The surface covered by this binder lies toward the C-terminal end of GDP-mannose 4,6-dehydratase from a Candidatus Lokiarchaeota archaeon. A long loop runs through it, offering hydrophobic side chains, exposed backbone and a lysine, and the neighboring helices add a mix of charged, polar and nonpolar groups. The binder was a 69-residue minibinder that met this surface mainly with two helices.

Target sequence: MKILITGSSGFIGSALKRLLEEKGIEVIPFDIKESTLDDVRDFSALQSKVLGINGIIHLAAVSRVKIAHENPLECVNTNIGGMINVLESARLIHTDNNYPWVIFGSSREVYGESPILPVNELSTRKAINVYGVSKLSGEELCKVYSENYGLKVRVLRFSNVYTGKNDHLDRVIPKFILQAFNKEDLVINGTGEEIFDFTYIDDTIQGIWCCIQEIEKNIHLFDDFNISTGVPISLKQLADTIIKKTRSKSTVEFTKPRSYDVNKFYANPSKAIKILGFLPKVMLDEGINLSIAKLKRESS

Starting binder: MKEFHLKGLNYEELVEVYTQITEAASDGDDVEIYYPKGDGFESEKSQQYREYLLKQAFPDNEFELVEED

Predicted complex (target, then binder):
């Protein structure tokens, strides 16, 4: 089996590549960090890499809400332009053997500020920021390409994925851990009552692997899944946990909320459990322990 | 009931066993899970949460957790 991963040098993409290679799967990497020619905005570059593949796992994106807010044109060109290039590349080589399929790494940000929690896959999608709109547009393109052109497509919605290794250090978990290590106050942009569904990277990778197995077995064209723990954690609870586990003297400080942030989200993962056999293994306490250990080794 | 034993497994092995558990549940089998005393992902709290998730996904199946030494 041969799989192309866009965003193969990101923290999700590199961990996924390693897992798939351990399982004997040939991975075609595609990431601008490895080659300036590996740009999802370049349709010809994608076309040169897709011959003979079984599937595309599309992870390449402007992947942070703040960066997308600050750079909306880049976000749209990369996330929407890249998505259509992936889908069109797959469509043009699609054959009677139902290859290639597409798995799209989407985001809980497509749901926006849901009035009902936990969020299931039937909940209204109503993005509140440029990043969320870009991912929602990608999902709609996935659905149209699947239904109108017969591609097998799965949409996976990730939520606050963290690891400690190769993580973006402005994300709340690695940021708080480093602030605690440096004896700095942990700064919450908001009240601390904000709720998130934090998903340790190993569970995210397991969810993608389960999806690969499902899309290989099933003939139905389109489906979507929340890939997360379904455990609501407040930012105050997170900060307190990190202070305790690092044994830091740090305290929590509150600042102005950002207008483009979703305040509360946690998912219902039951569809992924039932259909994909996905089951989250790493709860927050263990995930934070693992993240602290990884950050200590990298910063020593 | 189909029995599954978690003692001594690393994370990769746990993923494979939980895949087998969800397959058994999808086939309509009742499932009994033997877990060790421990911390982290093997802790009683984590196992109880996974049991809750399995019951939500497969409401017609029986799931039993059994702690072993």
């Amino acid at each position: 089996m041969k799989i192309l991963i866009t965003g193969s040098s990101g923290f999700i993409g590199s961990a996924l590549k390693r897992l798939l290679e351990e399982k004997g799967i040939e991975v075609i990497p595609f990431d601008i960090k490895e080659s300036t020619l590996d740009d999802v905005r370049d349709f010809s570059a994608l076309q040169s890499k897709v011959l003979g593949i079984n599937g595309i796992i599309h992870l390449a994106a402007v992947s942070r809400v703040k960066i997308a807010h600050e750079n909306p044109l880049e976000c749209v060109n990369t996330n929407i332009g890249g998505m259509i290039n992936v889908l069109e590349s797959a469509r043009l080589i699609h054959t009677d053997n139902n290859y290639p399929w597409v798995i799209f790494g989407s985001s809980r940000e497509v749901y926006g500020e849901s009035p009902i929690l936990p969020v299931n896959e039937l909940s209204t999608r109503k993005a509140i920021n440029v990043y969320g709109v870009s991912k929602l547009s990608g999902e709609e393109l996935c659905k149209v390409y699947s239904e109108n052109y017969g591609l097998k497509v799965r949409v996976l919605r990730f939520s606050n994925v963290y690891t400690g290794k190769n993580d973006h250090l402005d994300r709340v978990i690695p940021k708080f851990i480093l602030q605690a290590f440096n004896k700095e106050d942990l700064v919450i942009n908001g009240t601390g009552e904000e709720i998130f569904d934090f998903t340790y990277i190993d569970d995210t990778i397991q969810g993608i692997w389960c999806c690969i197995q499902e899309i290989e077995k099933n003939i139905h064209l389109f489906d979507d899944f929340n890939i997360s723990t379904g455990v609501p954690i407040s930012l105050k609870q997170l900060a307190d946990t990190i202070i305790k586990k690092t044994r830091s003297k740090s305290t929590v400080e509150f600042t102005k909320p950002r207008s483009y942030d979703v305040n509360k989200f946690y998912a219902n993962p039951s569809k992924a459990i039932k259909i994909l056999g996905f089951l989250p293994k790493v709860m927050l306490d263990e995930g934070i322990n693992l993240s602290i250990a990884k950050l200590k080794r990298e910063s020593s | 009931m189909k029995e599954f034993h978690l003692k001594g497994l690393n994370y990769e092995e746990l993923v494979e066993v939980y895949t087998q558990i969800t397959e058994a549940a999808s086939d309509g089998d009742d499932v009994e899970i033997y877990y060790p005393k421990g911390d982290g992902f093997e802790s009683e709290k984590s196992q109880q949460y996974r049991e809750y998730l399995l019951k939500q996904a497969f409401p017609d199946n029986e799931f039993e957790l059994v702690e072993e030494d």

All structures here were modeled rather than measured, so every effect on binding is a prediction. In each round, a script made one or more substitutions in the baseline, meaning the best design up to that point. Substitutions always refer to the binder.

Round 1 tried Ser26→Met in the first helix, where the serine had no lasting contact with the target. The thing to know about this substitution is that it strengthened the predicted interaction. Met26 settled against the target's Gly277, while elsewhere the binder's Ser46 gained a hydrogen bond to target Glu286 and its Phe58 reached target Ile273. The binder's Tyr11 let go of target Asp203 and Lys281. Glycine leaves the backbone exposed, and a long, flexible methionine could probably cover a spot that serine could not reach. Met26 was carried forward.

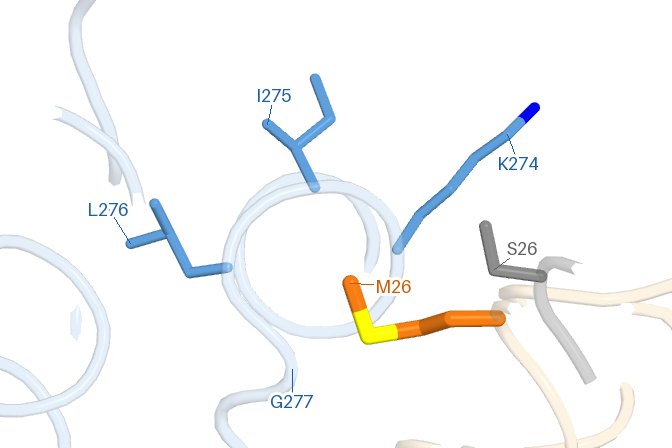
Ser26→Met, with the old side chain in gray, the new one in orange, and target residues Lys274, Ile275, Leu276 and Gly277 in blue. In every panel, a dashed line is a polar contact in that particular model; the text goes by what most predictions agree on, which may be fewer bonds.

Round 2 made Ser46→Gln in the second helix, replacing the serine that now bonded to target Glu286. What happened to predicted binding was that it went down. Glutamine lay against target Met283 and gave up the hydrogen bond, perhaps because its polar end extended too far to meet the glutamate. Ser46 stayed.

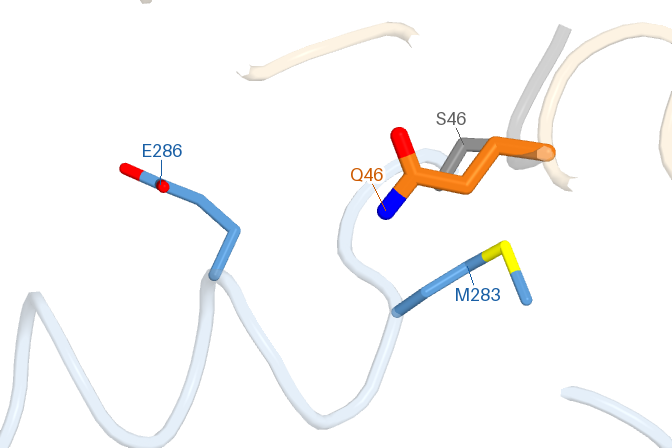
Ser46→Gln beside the target's Met283 and Glu286.

Round 3 tested Gln56→Glu, farther along the second helix, where glutamine only grazed target Ser270. Against the baseline, the modeled result was a tie. Glutamate formed a hydrogen bond to Ser270, but such a bond at the edge of an interface may be worth little more than the bonds to water it replaces. The baseline was unchanged.

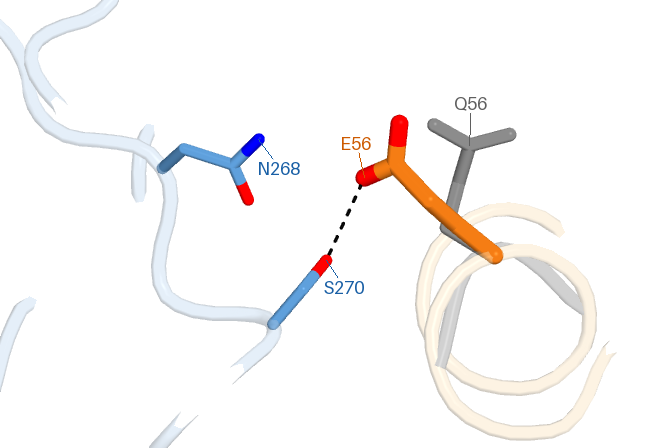
Gln56→Glu with the target's Asn268 and Ser270.

Round 4 combined Asp30→Asn + Phe41→Leu + Phe58→Tyr + Glu67→Gln. Asp30, in a loop, and Glu67, in a strand, had no stable target contacts. Of the two loop phenylalanines, Phe41 brushed target Glu286 and Phe58 rested on target Ile273 and Lys274. The predicted affinity of this variant trailed that of the baseline.

Leu41 packed against target Val282 and Glu286, while Tyr58 bonded to the backbone of target Lys274 but left Ile273. The binder also lost Met26's contact with Gly277 and the hydrogen bonds from Ser46 and Tyr49 to target Glu286 and Gly230, respectively. Trading nonpolar packing for a polar bond at position 58 may have hurt, though no single substitution could be blamed. The set was dropped.

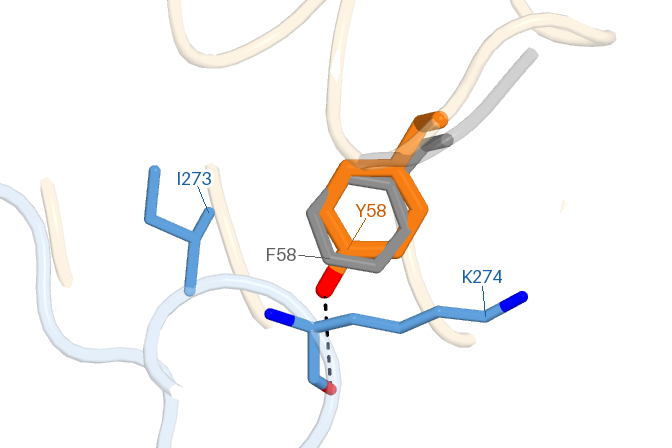
Phe58→Tyr next to the target's Ile273 and Lys274.

Round 5 paired Val15→Phe + Phe41→Leu. In the baseline, Val15 of the first helix leaned on target Lys281, and Phe41 just reached target Glu286. With this pair in place, binding was expected to increase. Phe15 spread across the target's Asp202, Asp203, Gln206 and Lys281, and Leu41 met its Val282. The larger ring plausibly filled space that valine left open, since even polar side chains offer carbon atoms to pack against, but the two contributions were not separated. Ser46 lost its bond to Glu286, suggesting that the bond was dispensable and may not fully explain round 2. Both substitutions were kept.

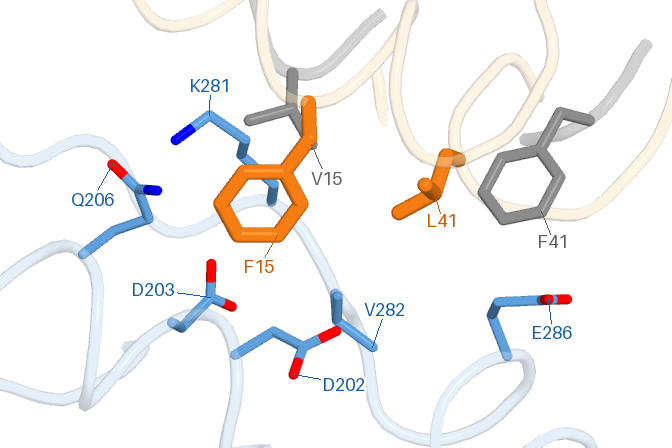
Val15→Phe + Phe41→Leu among the target's Asp202, Asp203, Gln206, Lys281, Val282 and Glu286.

Round 6 applied Gln56→Glu to the new baseline, in which glutamine still skimmed target Ser270. The point to note is that this time it strengthened the modeled interaction. Glu56 itself made only glancing contact with Ser270, and the binder's Leu41 gained packing against target Glu286. These contacts do not clearly explain why the result differed from round 3. Glu56 joined the baseline.

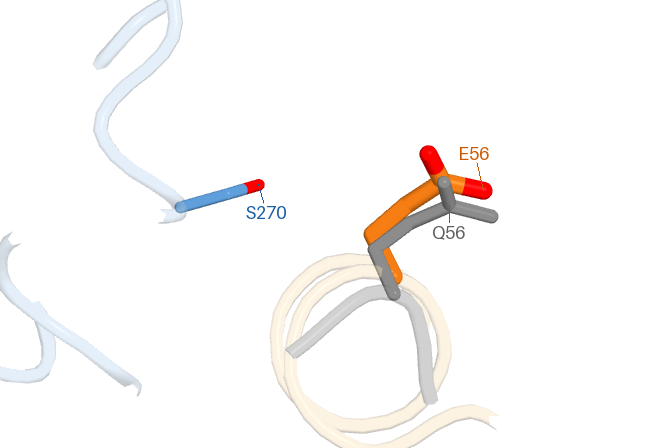
Gln56→Glu near the target's Ser270.

Round 7 made Asp29→Glu at a loop position with no persistent target contact. Computed binding stayed put. The glutamate found no partner either, and an unchanged charge away from the interface would be expected to matter little. Asp29 remained.

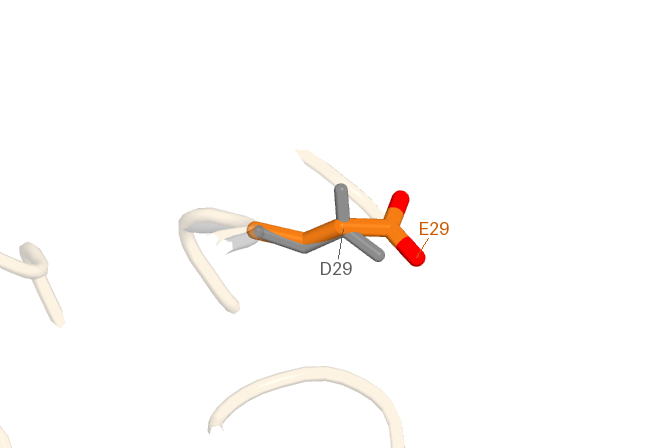
Asp29→Glu, with no target residue close enough to be drawn.

Round 8 tried Glu23→Asp in the first helix, again at a residue that did not steadily engage the target. In predicted binding, the advantage went to the baseline. Aspartate made no contact either, so the interface offered no explanation. One possibility is that aspartate, a poorer helix former than glutamate, unsettled a helix that carried several contact residues. Glu23 was retained.

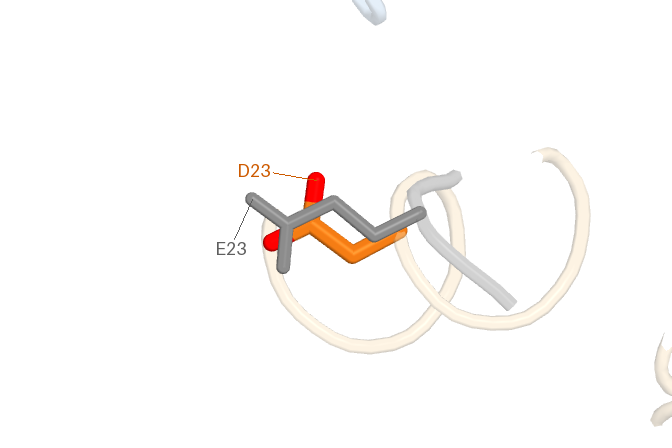
Glu23→Asp, with no target residue near enough to show.

Round 9 changed both helices with Tyr18→Glu + Thr19→Trp + Tyr49→Leu + Arg50→Phe. Tyr18 lay against target Lys281, and Thr19 lightly touched target Gln206 and Lys281. Tyr49 bonded to the target backbone at Thr229 and Gly230 while packing against Val231 and Met283. Arg50 rested on target Leu279 and bonded to the backbone of Lys281.

The predicted affinity fell far behind that of the baseline. The binder could not be placed reliably on the target, so there were no new contacts to interpret. Leucine and phenylalanine side chains cannot make the hydrogen bonds that Tyr49 and Arg50 supplied, which is a plausible cause, although the first-helix substitutions may also have contributed. None was kept.

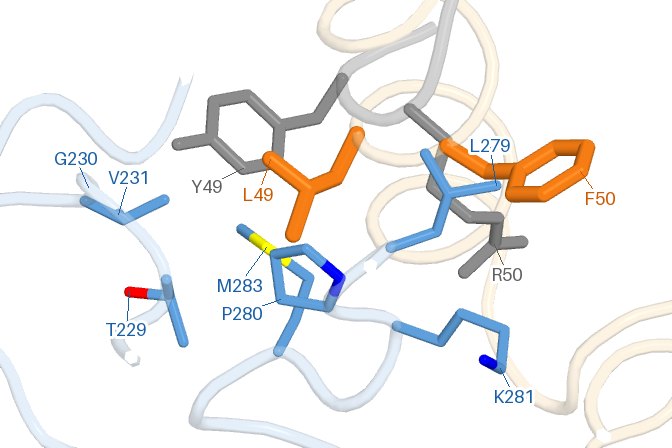
Tyr49→Leu + Arg50→Phe with the target's Thr229, Gly230, Val231, Leu279, Pro280, Lys281 and Met283.

Round 10 introduced Thr19→Asp + Glu42→Gly + Gln48→Lys + Glu67→Gln. Thr19 sat at the fringe of target Gln206 and Lys281, while the other three, in a loop, the second helix and a strand, had no regular target contact. For this variant, binding was expected to rise relative to the baseline.

Asp19 formed a salt bridge with Lys281 and both packed against and hydrogen-bonded to Gln206. The binder's Tyr11 and Arg50 gained packing on target Val282 and Lys281, respectively, and its Leu53 left target Pro269. A carboxylate beside a lysine and an amide is a natural match, and the other new residues stayed off the target, so Asp19 was the likeliest contributor, though it was never tested alone. All four were carried forward.

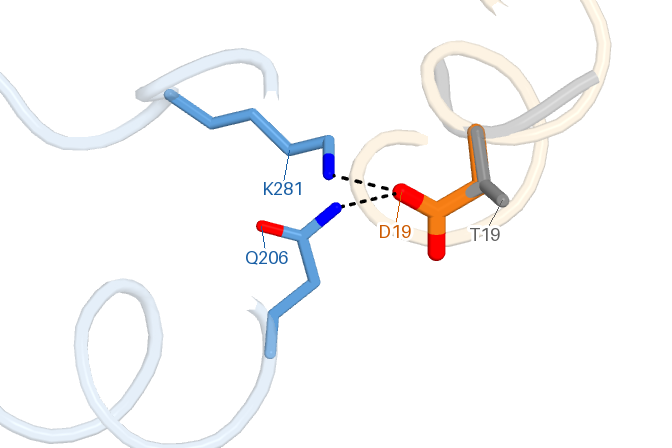
Thr19→Asp alongside the target's Gln206 and Lys281.

Round 11 restored two starting residues with Phe15→Val + Met26→Ser. Phe15 covered target Asp202, Asp203, Gln206 and Lys281, and Met26 by now touched target Leu276 as well as Gly277. The thing to know about this pair is that it greatly weakened the predicted interaction. Valine reached only Gln206 and Lys281, and serine held on to nothing. Hydrogen bonds from the binder's Tyr11 to Asp202 and from its Asp19 to Gln206 also disappeared. Together with rounds 1 and 5, this suggested that the larger side chains helped seat the first helix for its other contacts. Phe15 and Met26 stayed.

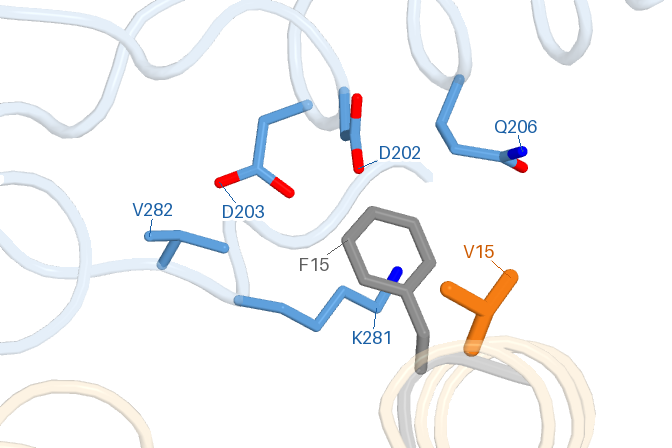
Phe15→Val with the target's Asp202, Asp203, Gln206, Lys281 and Val282.

Round 12 tested Tyr18→Glu + Thr22→Tyr + Tyr49→Asn + Glu56→Asn. In the first helix, Tyr18 lay on target Leu279 and Lys281, and Thr22 on target Gly277. In the second, Tyr49 bonded to target Thr229 and Gly230 and packed against Val231 and Met283, while Glu56 grazed target Ser270. What happened to modeled binding was that it dropped sharply.

The binder shifted on the target. Glu18 lost Leu279 and sat near the like charge of target Glu286, and Asn49 kept its packing but lost the backbone bonds. Asn56 still only brushed Ser270. Tyr22 found target Ile273, Leu279 and Pro280, bonding to the proline's backbone, but the binder's Tyr11 and Phe15 each lost an interaction with target Asp202. Charge repulsion and the shorter reach of asparagine were both plausible culprits. The baseline stood.

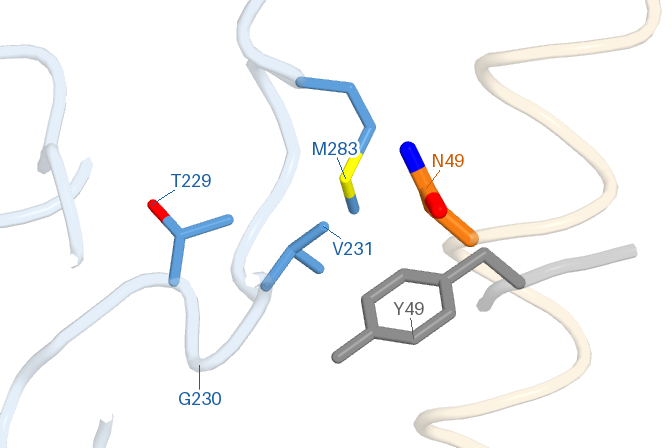
Tyr49→Asn beside the target's Thr229, Gly230, Val231 and Met283.

Round 13 brought Tyr11→Lys + Glu56→Lys + Ala57→Ile + Phe58→Leu. Tyr11, in the first helix, bonded to target Asp202 and packed against it, Val282 and Leu290. Around the end of the second helix, Glu56 skimmed target Ser270, while Ala57 and Phe58 both met target Ile273 and Lys274. On predicted binding, the baseline won by a wide margin. No dependable binding arrangement emerged, so contacts could not reveal the cause. The loss of aromatic packing, crowding by isoleucine and a new positive charge near Lys274 were all possibilities. The variant was discarded.

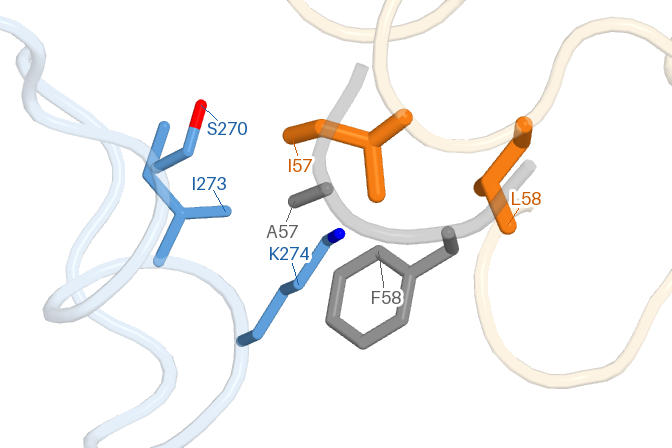
Ala57→Ile + Phe58→Leu with the target's Ser270, Ile273 and Lys274.

Round 14 made Phe15→Asp + Glu56→Gln, replacing the ring that spanned target Asp202, Asp203, Gln206 and Lys281, and the glutamate at the edge of target Ser270. The computed affinity lagged far behind the baseline's. Asp15 gained a hydrogen bond to Gln206 and a salt bridge with Lys281 but no longer covered the two target aspartates, and Gln56 remained marginal. The binder also lost Tyr11's bond to Asp202, Asp19's packing on Gln206 and Met26's contact with target Leu276. The new polar contacts probably could not repay the loss of a broad ring, especially with added negative charge near an acidic patch. Undoing round 6 may have cost something too. Neither substitution was kept.

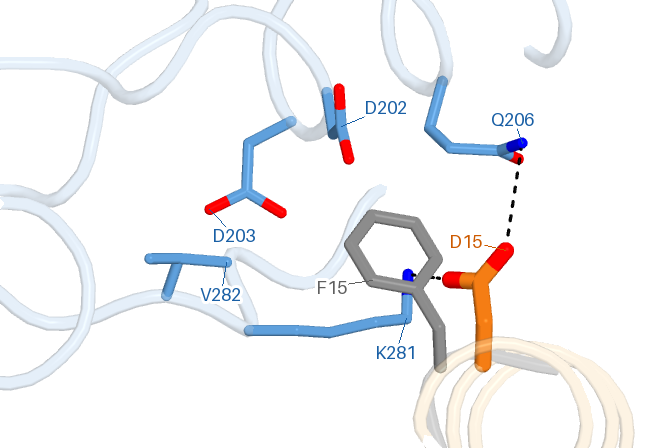
Phe15→Asp among the target's Asp202, Asp203, Gln206, Lys281 and Val282.

The best design overall was the one from round 10, which had a confidently modeled interface and was predicted to bind far better than the start. It carried Val15→Phe + Thr19→Asp + Ser26→Met + Phe41→Leu + Glu42→Gly + Gln48→Lys + Gln56→Glu + Glu67→Gln.

Final binder: MKEFHLKGLNYEELFEVYDQITEAAMDGDDVEIYYPKGDGLGSEKSQKYREYLLKEAFPDNEFELVQED

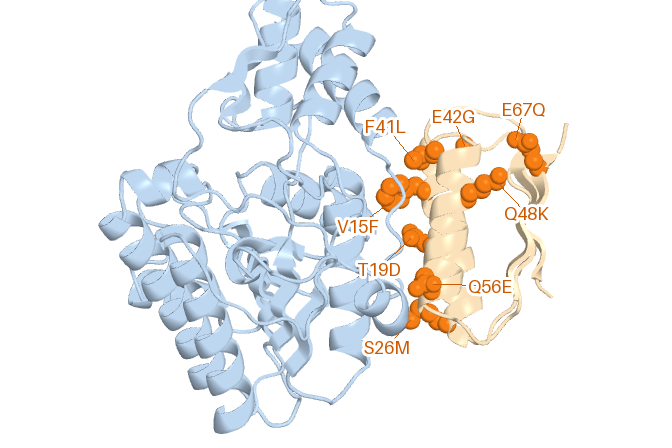
The whole final complex, with the target in pale blue, the binder in pale orange and the side chains that differ from the start as orange spheres.

Against this target, the predictions favored a first helix with large packing side chains and a well-placed acid. That meant Tyr11 bonding to target Asp202, Phe15 covering the patch between target Asp202 and Lys281, Tyr18 lying on target Leu279 and Lys281, and Met26 reaching target Leu276 and Gly277 beside the binder's Thr22. The acid fitted at position 19, facing target Gln206 and Lys281.

On the second helix, the favored designs kept long hydrogen-bond donors, Tyr49 and Arg50, directed at the target backbone. The binder's nonpolar Leu53, Leu54, Ala57 and Phe58 covered the surface around target Ile273 and Leu279, and its loop residue Leu41 met target Val282. Glu56 helped in only one of the two backgrounds where it was introduced.

The predictions argued against glutamine at binder position 46 and aspartate at 23. With the caution that they came in combinations, the other changes to avoid were shrinking Phe15, placing acids at 15 or 18, replacing Tyr11 or Phe58, and removing the side chains at 49 and 50 that reached the target's backbone.